The target is the type I-E CRISPR-associated endoribonuclease Cas2 from Sutterella.

Target sequence: MLVVFADKIPDRIRGKMKLWFIEPIPTCFVSSVSDALAVEVAEKLYELCDDDSSILIVRSTNTPPGYVLKSRYGKASTLQKKVVSFNGLQLVQTLSPLPENNQPPEGG

Starting minibinder sequence: GFSYEELDLTAEEAEEFAKRQFPDDPRKRRAFIELIRRARRLQARRVELDGKAFYVVAFEMPDGSVLEYPFNSPRVRRLFERFRRRRRR

A model of the two together, with the target as the first chain:
């Protein structure tokens, strides 16, 4: 099974992804077909999307560390997930600002 | 269809994941245990679609961010099911 987070992808590419992926939550695509076909589709997405698109692919593997992460982020990425490393572990960080440090500018 | 489940983990339960996931990699096992110690909340999460499942251990960190470690293995599936049964009592 592959999980793909993608933002700002062209509508025609998004429509094609829905043939092989389901989007259970916005920007998150989960493969509904064999891993081999899902990988082909995800790599095609990676090739066909513009520099504006942000793409994070998470693929489980049978080899250490047990998964492969592949990502690129568009110039104005709005994805709230990024790959981080902690002492040799690769993790996916979901960005969630602290309440005290995440005040909007004065909008009055 | 699609299903989604969350289980709050104890530190001991999260350490069982580390032992099963990294039996031959003590550096990664120690790093995982350090995240367990730093996190304010630990969860196992399961996403299932049409009989295929994807598993994550989520570490809620003191700064409000969430770090997610994905797995996909039969050992993790069985461990998740065991922990789910513990909650039913």
């Amino acid at each position: 099974m592959l999980v793909v987070f993608a933002d700002k992808i062209p509508d025609r590419i998004r429509g094609k992804m829905k043939l092989w992926f389901i989007e259970p939550i916005p920007t998150c695509f989960v493969s509904s077909v064999s891993d081999a076909l899902a990988v082909e589709v995800a790599e095609k997405l990676y090739e066909l999307c513009d520099d504006d698109s942000s793409i994070l692919i998470v693929r489980s593997t049978n080899t250490p560390p047990g998964y492969v992460l592949k990502s690129r982020y568009g110039k104005a990425s709005t994805l709230q997930k990024k790959v981080v490393s902690f002492n040799g572990l690769q993790l996916v960080q979901t960005l969630s600002p602290l309440p005290e440090n995440n005040q909007p500018p004065e909008g009055g | 269809g699609f299903s989604y489940e969350e289980l709050d983990l104890t530190a001991e339960e999260a350490e069982e994941f580390a032992k099963r996931q990294f039996p031959d990699d003590p550096r990664k096992r120690r790093a995982f245990i350090e995240l367990i110690r730093r996190a304010r909340r630990l969860q196992a999460r399961r996403v299932e679609l049409d009989g295929k499942a994807f598993y994550v251990v989520a570490f809620e960190m003191p700064d409000g961010s969430v770090l997610e470690y994905p797995f996909n293995s039969p050992r993790v599936r069985r461990l998740f099911e065991r922990f789910r049964r513990r909650r039913r009592r």

All structures and changes in binding described here are computed predictions, not measurements.

## Step 1: Position 22

F22M likely leaves complex formation unaffected. A flexible hydrophobic side chain replaces an aromatic ring in a binder loop. Neither version docks reliably, so there are no contacts to compare, and the starting design remains the incumbent, the best so far.

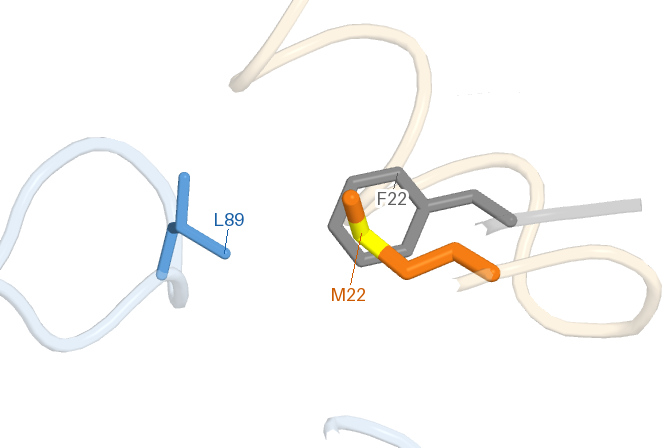
F22M near target Leu89, with the old side chain in gray, the new one in orange and target residues in blue. Each close-up shows one of several predicted models, with close polar atoms joined by dashes; a bond that most other predictions lack is treated as absent in the text.

## Step 2: Positions 34 and 62

The E34D+P62R mutant should bind the target about as the incumbent does. Asp34 shortens an acidic side chain in the binder's second helix, and Arg62 exchanges a rigid loop proline for a positive charge. The binding mode stays uncertain, and neither is kept.

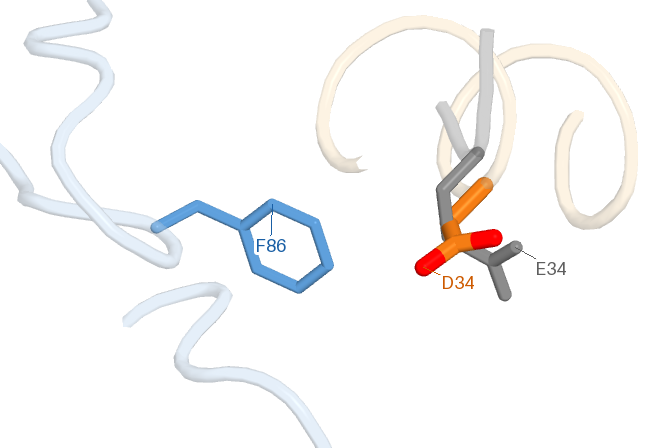
E34D near target Phe86.

## Step 3: Position 59

Against the target, the F59I form is predicted to perform on a par with the incumbent. Isoleucine generally suits strands such as the binder's third, where it sits, but no defined interface emerges. Phe59 stays.

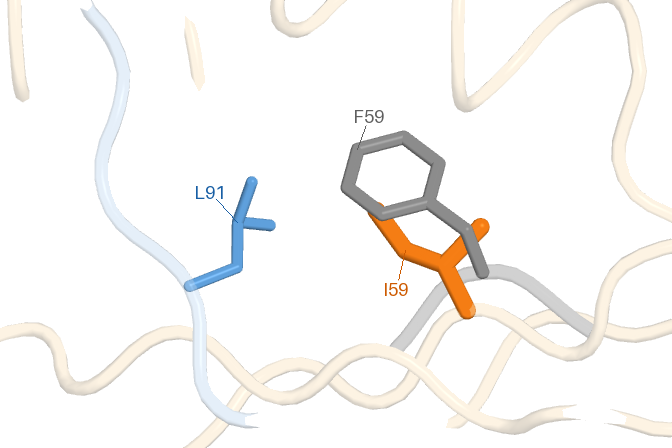
F59I near target Leu91.

## Step 4: Positions 35 and 67

Relative to the incumbent, L35S+L67M makes the predicted interaction weaker, and the pair is dropped. Ser35 puts a small polar group in the binder's second helix, while Met67 keeps a fourth-strand position hydrophobic. Lost hydrophobic surface or helix stability could be responsible, but no dependable contacts are available to tell.

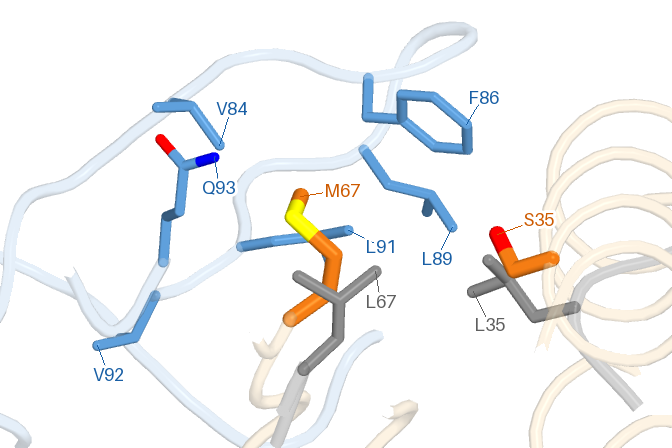
L35S+L67M near target Phe86, Leu89, Leu91 and Gln93.

## Step 5: Position 52

The K52Q variant is expected to differ little from the incumbent in binding. Where Lys52 in the binder's third strand has no assignable partner, neutral glutamine grazes target Met1, Ser31, Val33 and Asp35. Such light contact apparently adds little, and lysine stays.

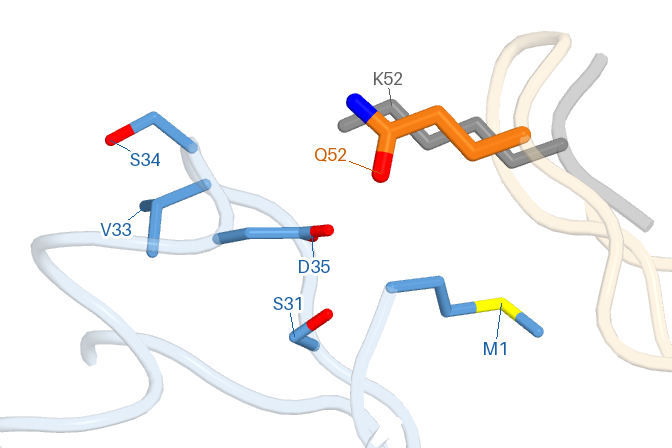
K52Q near target Met1, Ser31, Val33 and Asp35.

## Step 6: Positions 59 and 65

F59L+S65Y is judged inconsequential for predicted binding. The binder loses an aromatic ring from its third strand and gains one in its fourth, yet its placement remains unresolved. The incumbent stands.

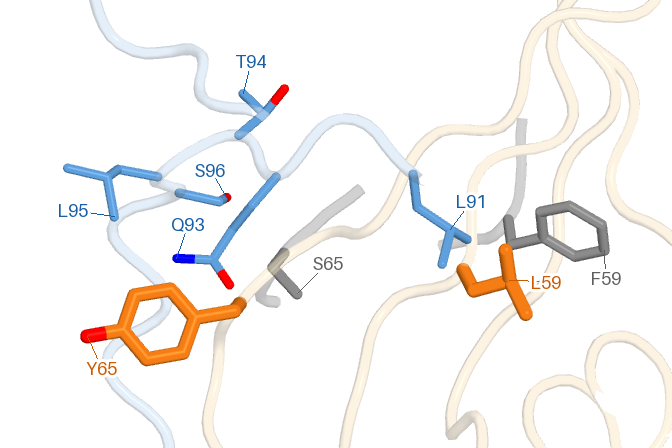
F59L+S65Y near target Leu91 and Gln93 through Ser96.

## Step 7: Position 63

D63A likely has little effect on complex formation. It removes a negative charge from a binder loop that had no reliable placement on the target. The alanine only brushes target Glu106 and is not retained.

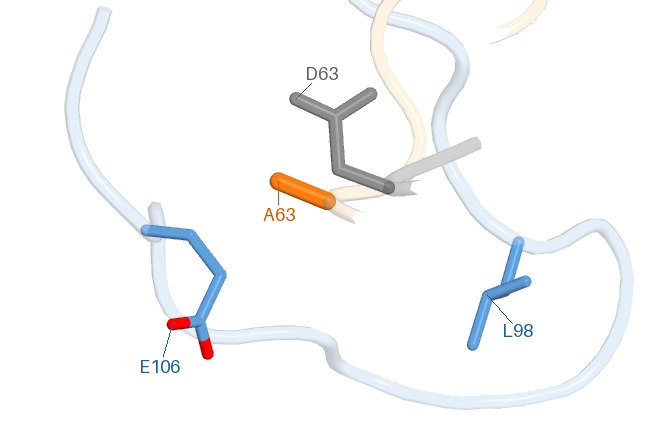
D63A near target Leu98 and Glu106.

## Step 8: Positions 31 and 34

The A31E+E34D mutant should bind less avidly than the incumbent and is set aside. Both replacements lie in the binder's second helix, and uncertain docking leaves no contacts to explain the loss. Since E34D belongs to a neutral pair in step 2, suspicion falls on the added bulk and charge of Glu31, though it is not tested alone.

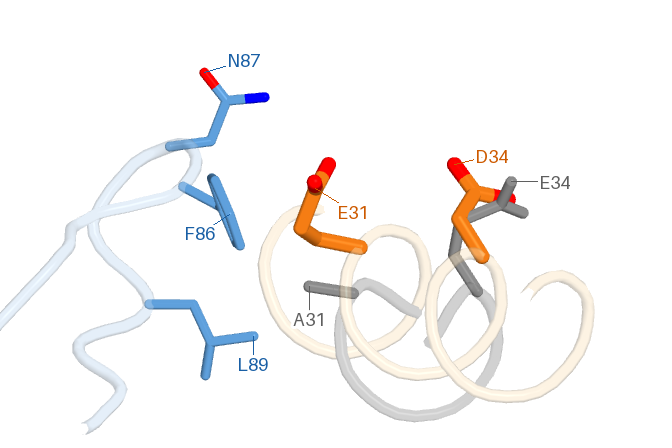
A31E+E34D near target Phe86, Asn87 and Leu89.

## Step 9: Position 72

The N72F form is predicted to perform far better than the incumbent and takes its place. With polar Asn72 in this loop, the binder has no settled position. Phe72 rests against target Met1, Val3, Val58 and Ser60, a largely nonpolar patch formed mostly by strands. Burying a broad, rigid ring there plausibly supplies the anchor the binder lacked.

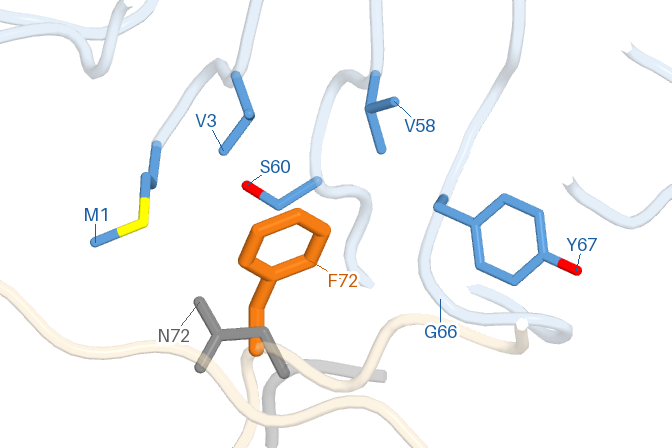
N72F near target Met1, Val3, Val58 and Ser60, with the old binder superimposed on the new pose.

## Step 10: Positions 22 and 28

F22M+K28Q makes the modelled interaction neither stronger nor weaker, and is not kept. Binder Phe22 lies against target Pro64, Pro65 and Leu89, whereas Met22 finds no steady partner. In the binder's second helix, Lys28 only skims target Gly88 and Leu89, while Gln28 meets Pro65 and Leu89 more fully.

The binder also shifts. Its Leu49, Phe54 and Glu68 gain contacts with target Val30, Val58 and Thr94, respectively. Its Arg41 and Gln43 leave target Leu98, and Arg41 loses a salt bridge to target Glu100. Gains and losses seem to cancel.

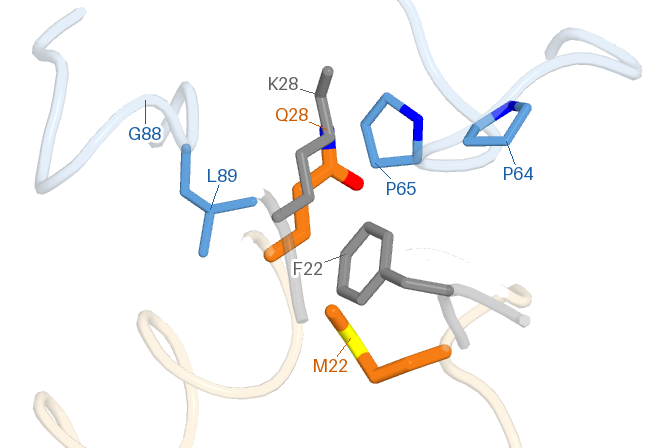
F22M+K28Q near target Pro64, Pro65, Gly88 and Leu89.

## Step 11: Positions 6 and 47

The E6R+V47M variant is a stronger predicted binder and becomes the incumbent. In the binder's first strand, Glu6 grazes target Asn101, and Arg6 holds no steady contact. In the second strand, Val47 has no lasting partner, but the longer Met47 reaches target Val3, Cys28 and Val30.

As the binder repositions, its Phe32 meets target Leu89, its Leu49 meets Val30, and its Lys52 forms a salt bridge with Asp35. Binder Phe22 leaves target Pro65, and binder Arg41 leaves Leu98 and Glu100. Methionine's hydrophobic reach is an attractive explanation, but the charge reversal at position 6 may also contribute.

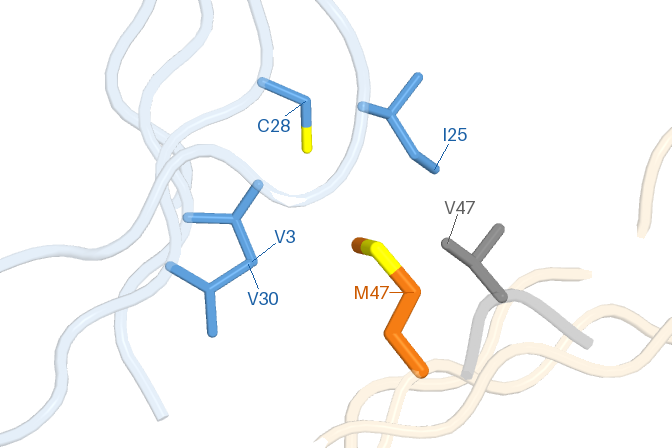
V47M near target Val3, Cys28 and Val30.

## Step 12: Positions 47 and 69

M47L+Y69V is judged detrimental to predicted binding and is discarded. Binder Leu47 only skims target Pro24 and Val30, giving up methionine's contacts with Val3 and Cys28. Val69, in the binder's fourth strand, meets target Tyr67 and Leu91 as the tyrosine does, but with less surface to offer.

The shifted binder gains contacts from Phe22 to target Pro65 and from Glu68 to target Thr94. It loses the Lys52 salt bridge and the contact of its Leu35 with target Leu91. Shorter side chains may fill these sites less well, though either replacement could be responsible.

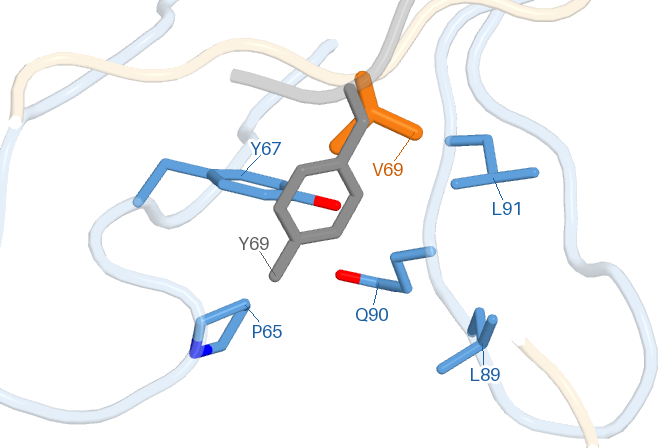
Y69V near target Tyr67 and Leu91.

## Step 13: Positions 38 and 54

R38Q+F54D likely disfavors complex formation by a large margin, so the incumbent stands. Arg38 in the binder's second helix leans on target Phe86, which Gln38 hardly reaches. Phe54 in the third strand covers target Met1, Val3 and Val58, and Asp54 holds none of them.

The binder moves, pulling its Phe2 off target Pro24 and its Met47 off Val3 and Cys28. A carboxylate is costly to bury against nonpolar side chains, which makes Asp54 the likelier cause, although the pair is not separated.

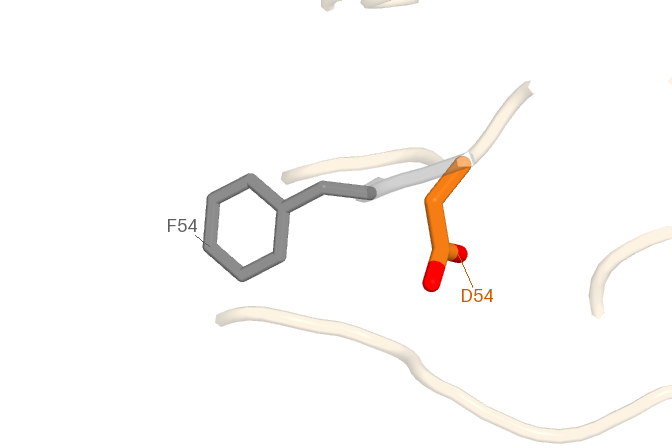
F54D, with the old binder superimposed on the new pose and no target residue close enough to draw.

## Step 14: Position 72

The F72A mutant should bind less avidly than the incumbent. Binder Phe72 now spans target Val58, Arg59, Ser60 and Tyr67, whereas alanine merely brushes Ser60 and Gly66. New hydrogen bonds from binder Glu68 to target Thr94 and from binder Tyr69 to the backbone of target Pro65 do not compensate. Together with step 9, this suggests that the site rewards a large hydrophobic side chain. Phe72 stays.

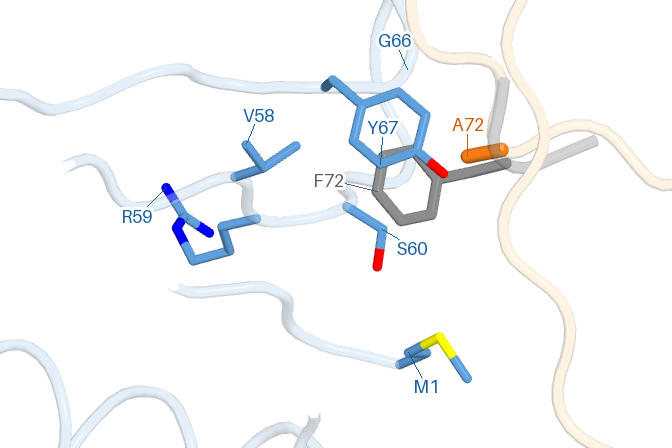
F72A near target Val58, Arg59, Ser60, Gly66 and Tyr67.

## Step 15: Position 41

The R41K form is expected to perform on a par with the incumbent. Both side chains are positive, and neither holds a steady target contact from this part of the binder's second strand. Arg41 is retained.

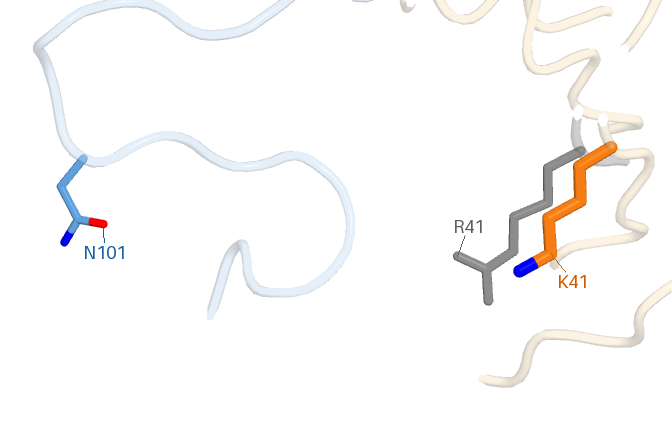
R41K near target Asn101.

## Step 16: Position 38

R38W leaves the predicted interaction about as strong as the incumbent's and is not adopted. Binder Trp38 loses arginine's contact with target Phe86 and finds no substitute. That contact thus appears dispensable, which strengthens the case against Asp54 in step 13.

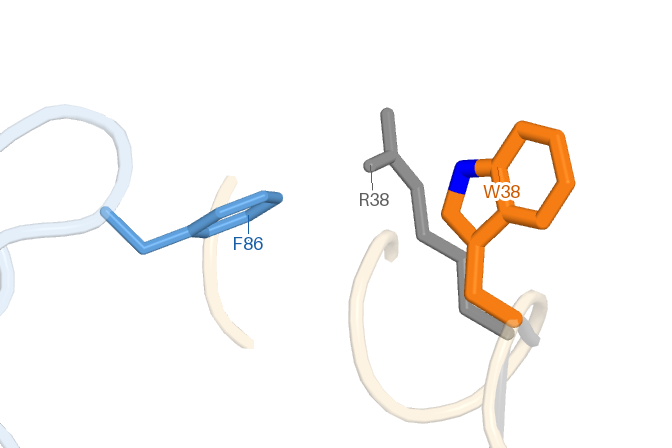
R38W near target Phe86.

## Step 17: Position 54

The F54M variant is a stronger predicted binder and becomes the incumbent. Binder Met54 keeps phenylalanine's contacts with target Val3 and Val58 but releases Met1, and binder Glu68 gains a hydrogen bond to target Thr94. That bond also appears in unimproved variants, so it is unlikely to be the whole explanation. A flexible chain may fit the valines better than a rigid ring, while preserving the nonpolar character that aspartate lacks.

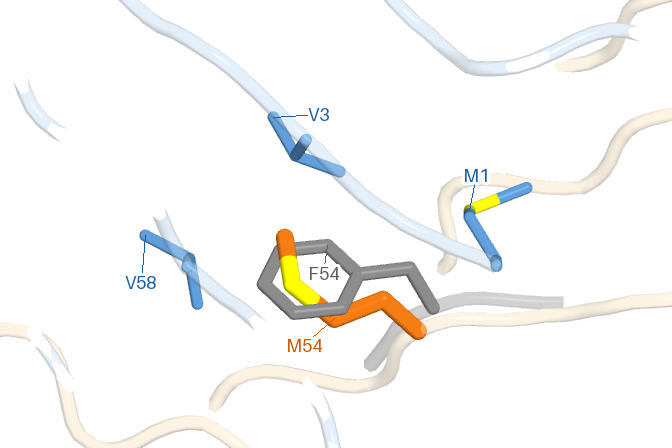
F54M near target Met1, Val3 and Val58.

## Step 18: Positions 4 and 45

Y4I+R45Y is judged beneficial for predicted binding, and both replacements are kept. In the binder's first strand, Ile4 lightly touches target Ile25, where Tyr4 has no steady contact. In the second strand, neither Arg45 nor Tyr45 engages the target consistently.

The main change is at binder Arg41, which now lies against target Leu98 and hydrogen-bonds to the backbone of Leu98 and Pro99. The benefit may therefore be indirect, and neither replacement can be credited alone.

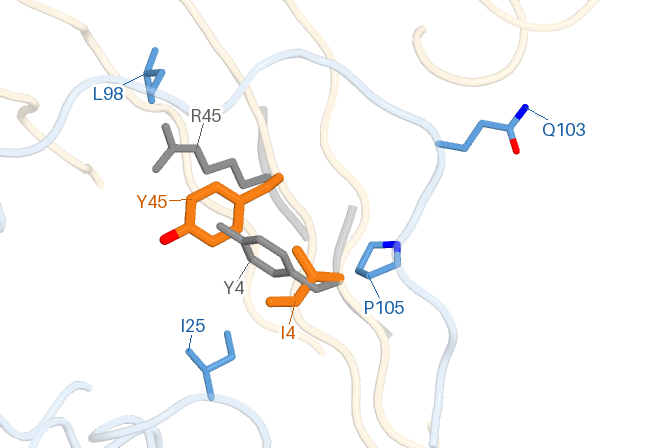
Y4I+R45Y near target Ile25, Leu98, Gln103 and Pro105.

## What the target asks of a binder

The best design carries Y4I+E6R+R45Y+V47M+F54M+N72F. It docks in a well-defined way and is predicted to bind far better than the starting design.

Final sequence: GFSIERLDLTAEEAEEFAKRQFPDDPRKRRAFIELIRRARRLQAYRMELDGKAMYVVAFEMPDGSVLEYPFFSPRVRRLFERFRRRRRR

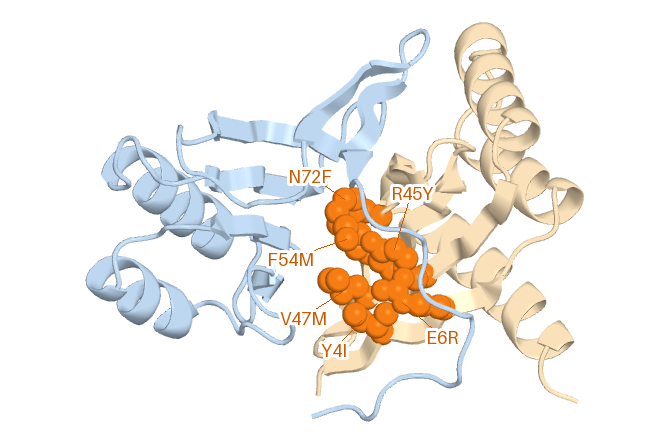
The final complex, with the target in pale blue, the binder in pale orange and side chains that differ from the start as orange spheres.

The predictions chiefly favor hydrophobic coverage of the target's strands. The clearest case is a large aromatic side chain at binder position 72, against target Val58, Arg59, Ser60 and Tyr67. Flexible methionines at binder positions 47 and 54 suit the patch around target Val3, with Met47 also reaching Cys28. Binder Phe2 and Leu49 extend this coverage to target Ile22 and Val30, and binder Tyr69 and Pro70 meet target Tyr67.

A second nonpolar surface, target Phe86, Leu89 and Leu91, receives binder Phe22, Ala31, Phe32 and Leu35. Polar contacts complete the model, although their individual worth is not established. Binder Val66 and Glu68 pair through the backbone with target Thr94 and Val92. Binder Lys52 and Glu68 form salt bridges with target Asp35 and Lys81, and binder Arg41, Gln43 and Glu60 hydrogen-bond to the target backbone at Leu98 and Pro99.

The predictions argue against a small side chain at binder position 72. More tentatively, because the evidence comes from paired replacements, they disfavor acidic residues at positions 31 and 54, a small polar residue at 35, and shortening positions 47 and 69 together. Added bulk brings no predicted gain at position 38, where it finds no target surface to cover.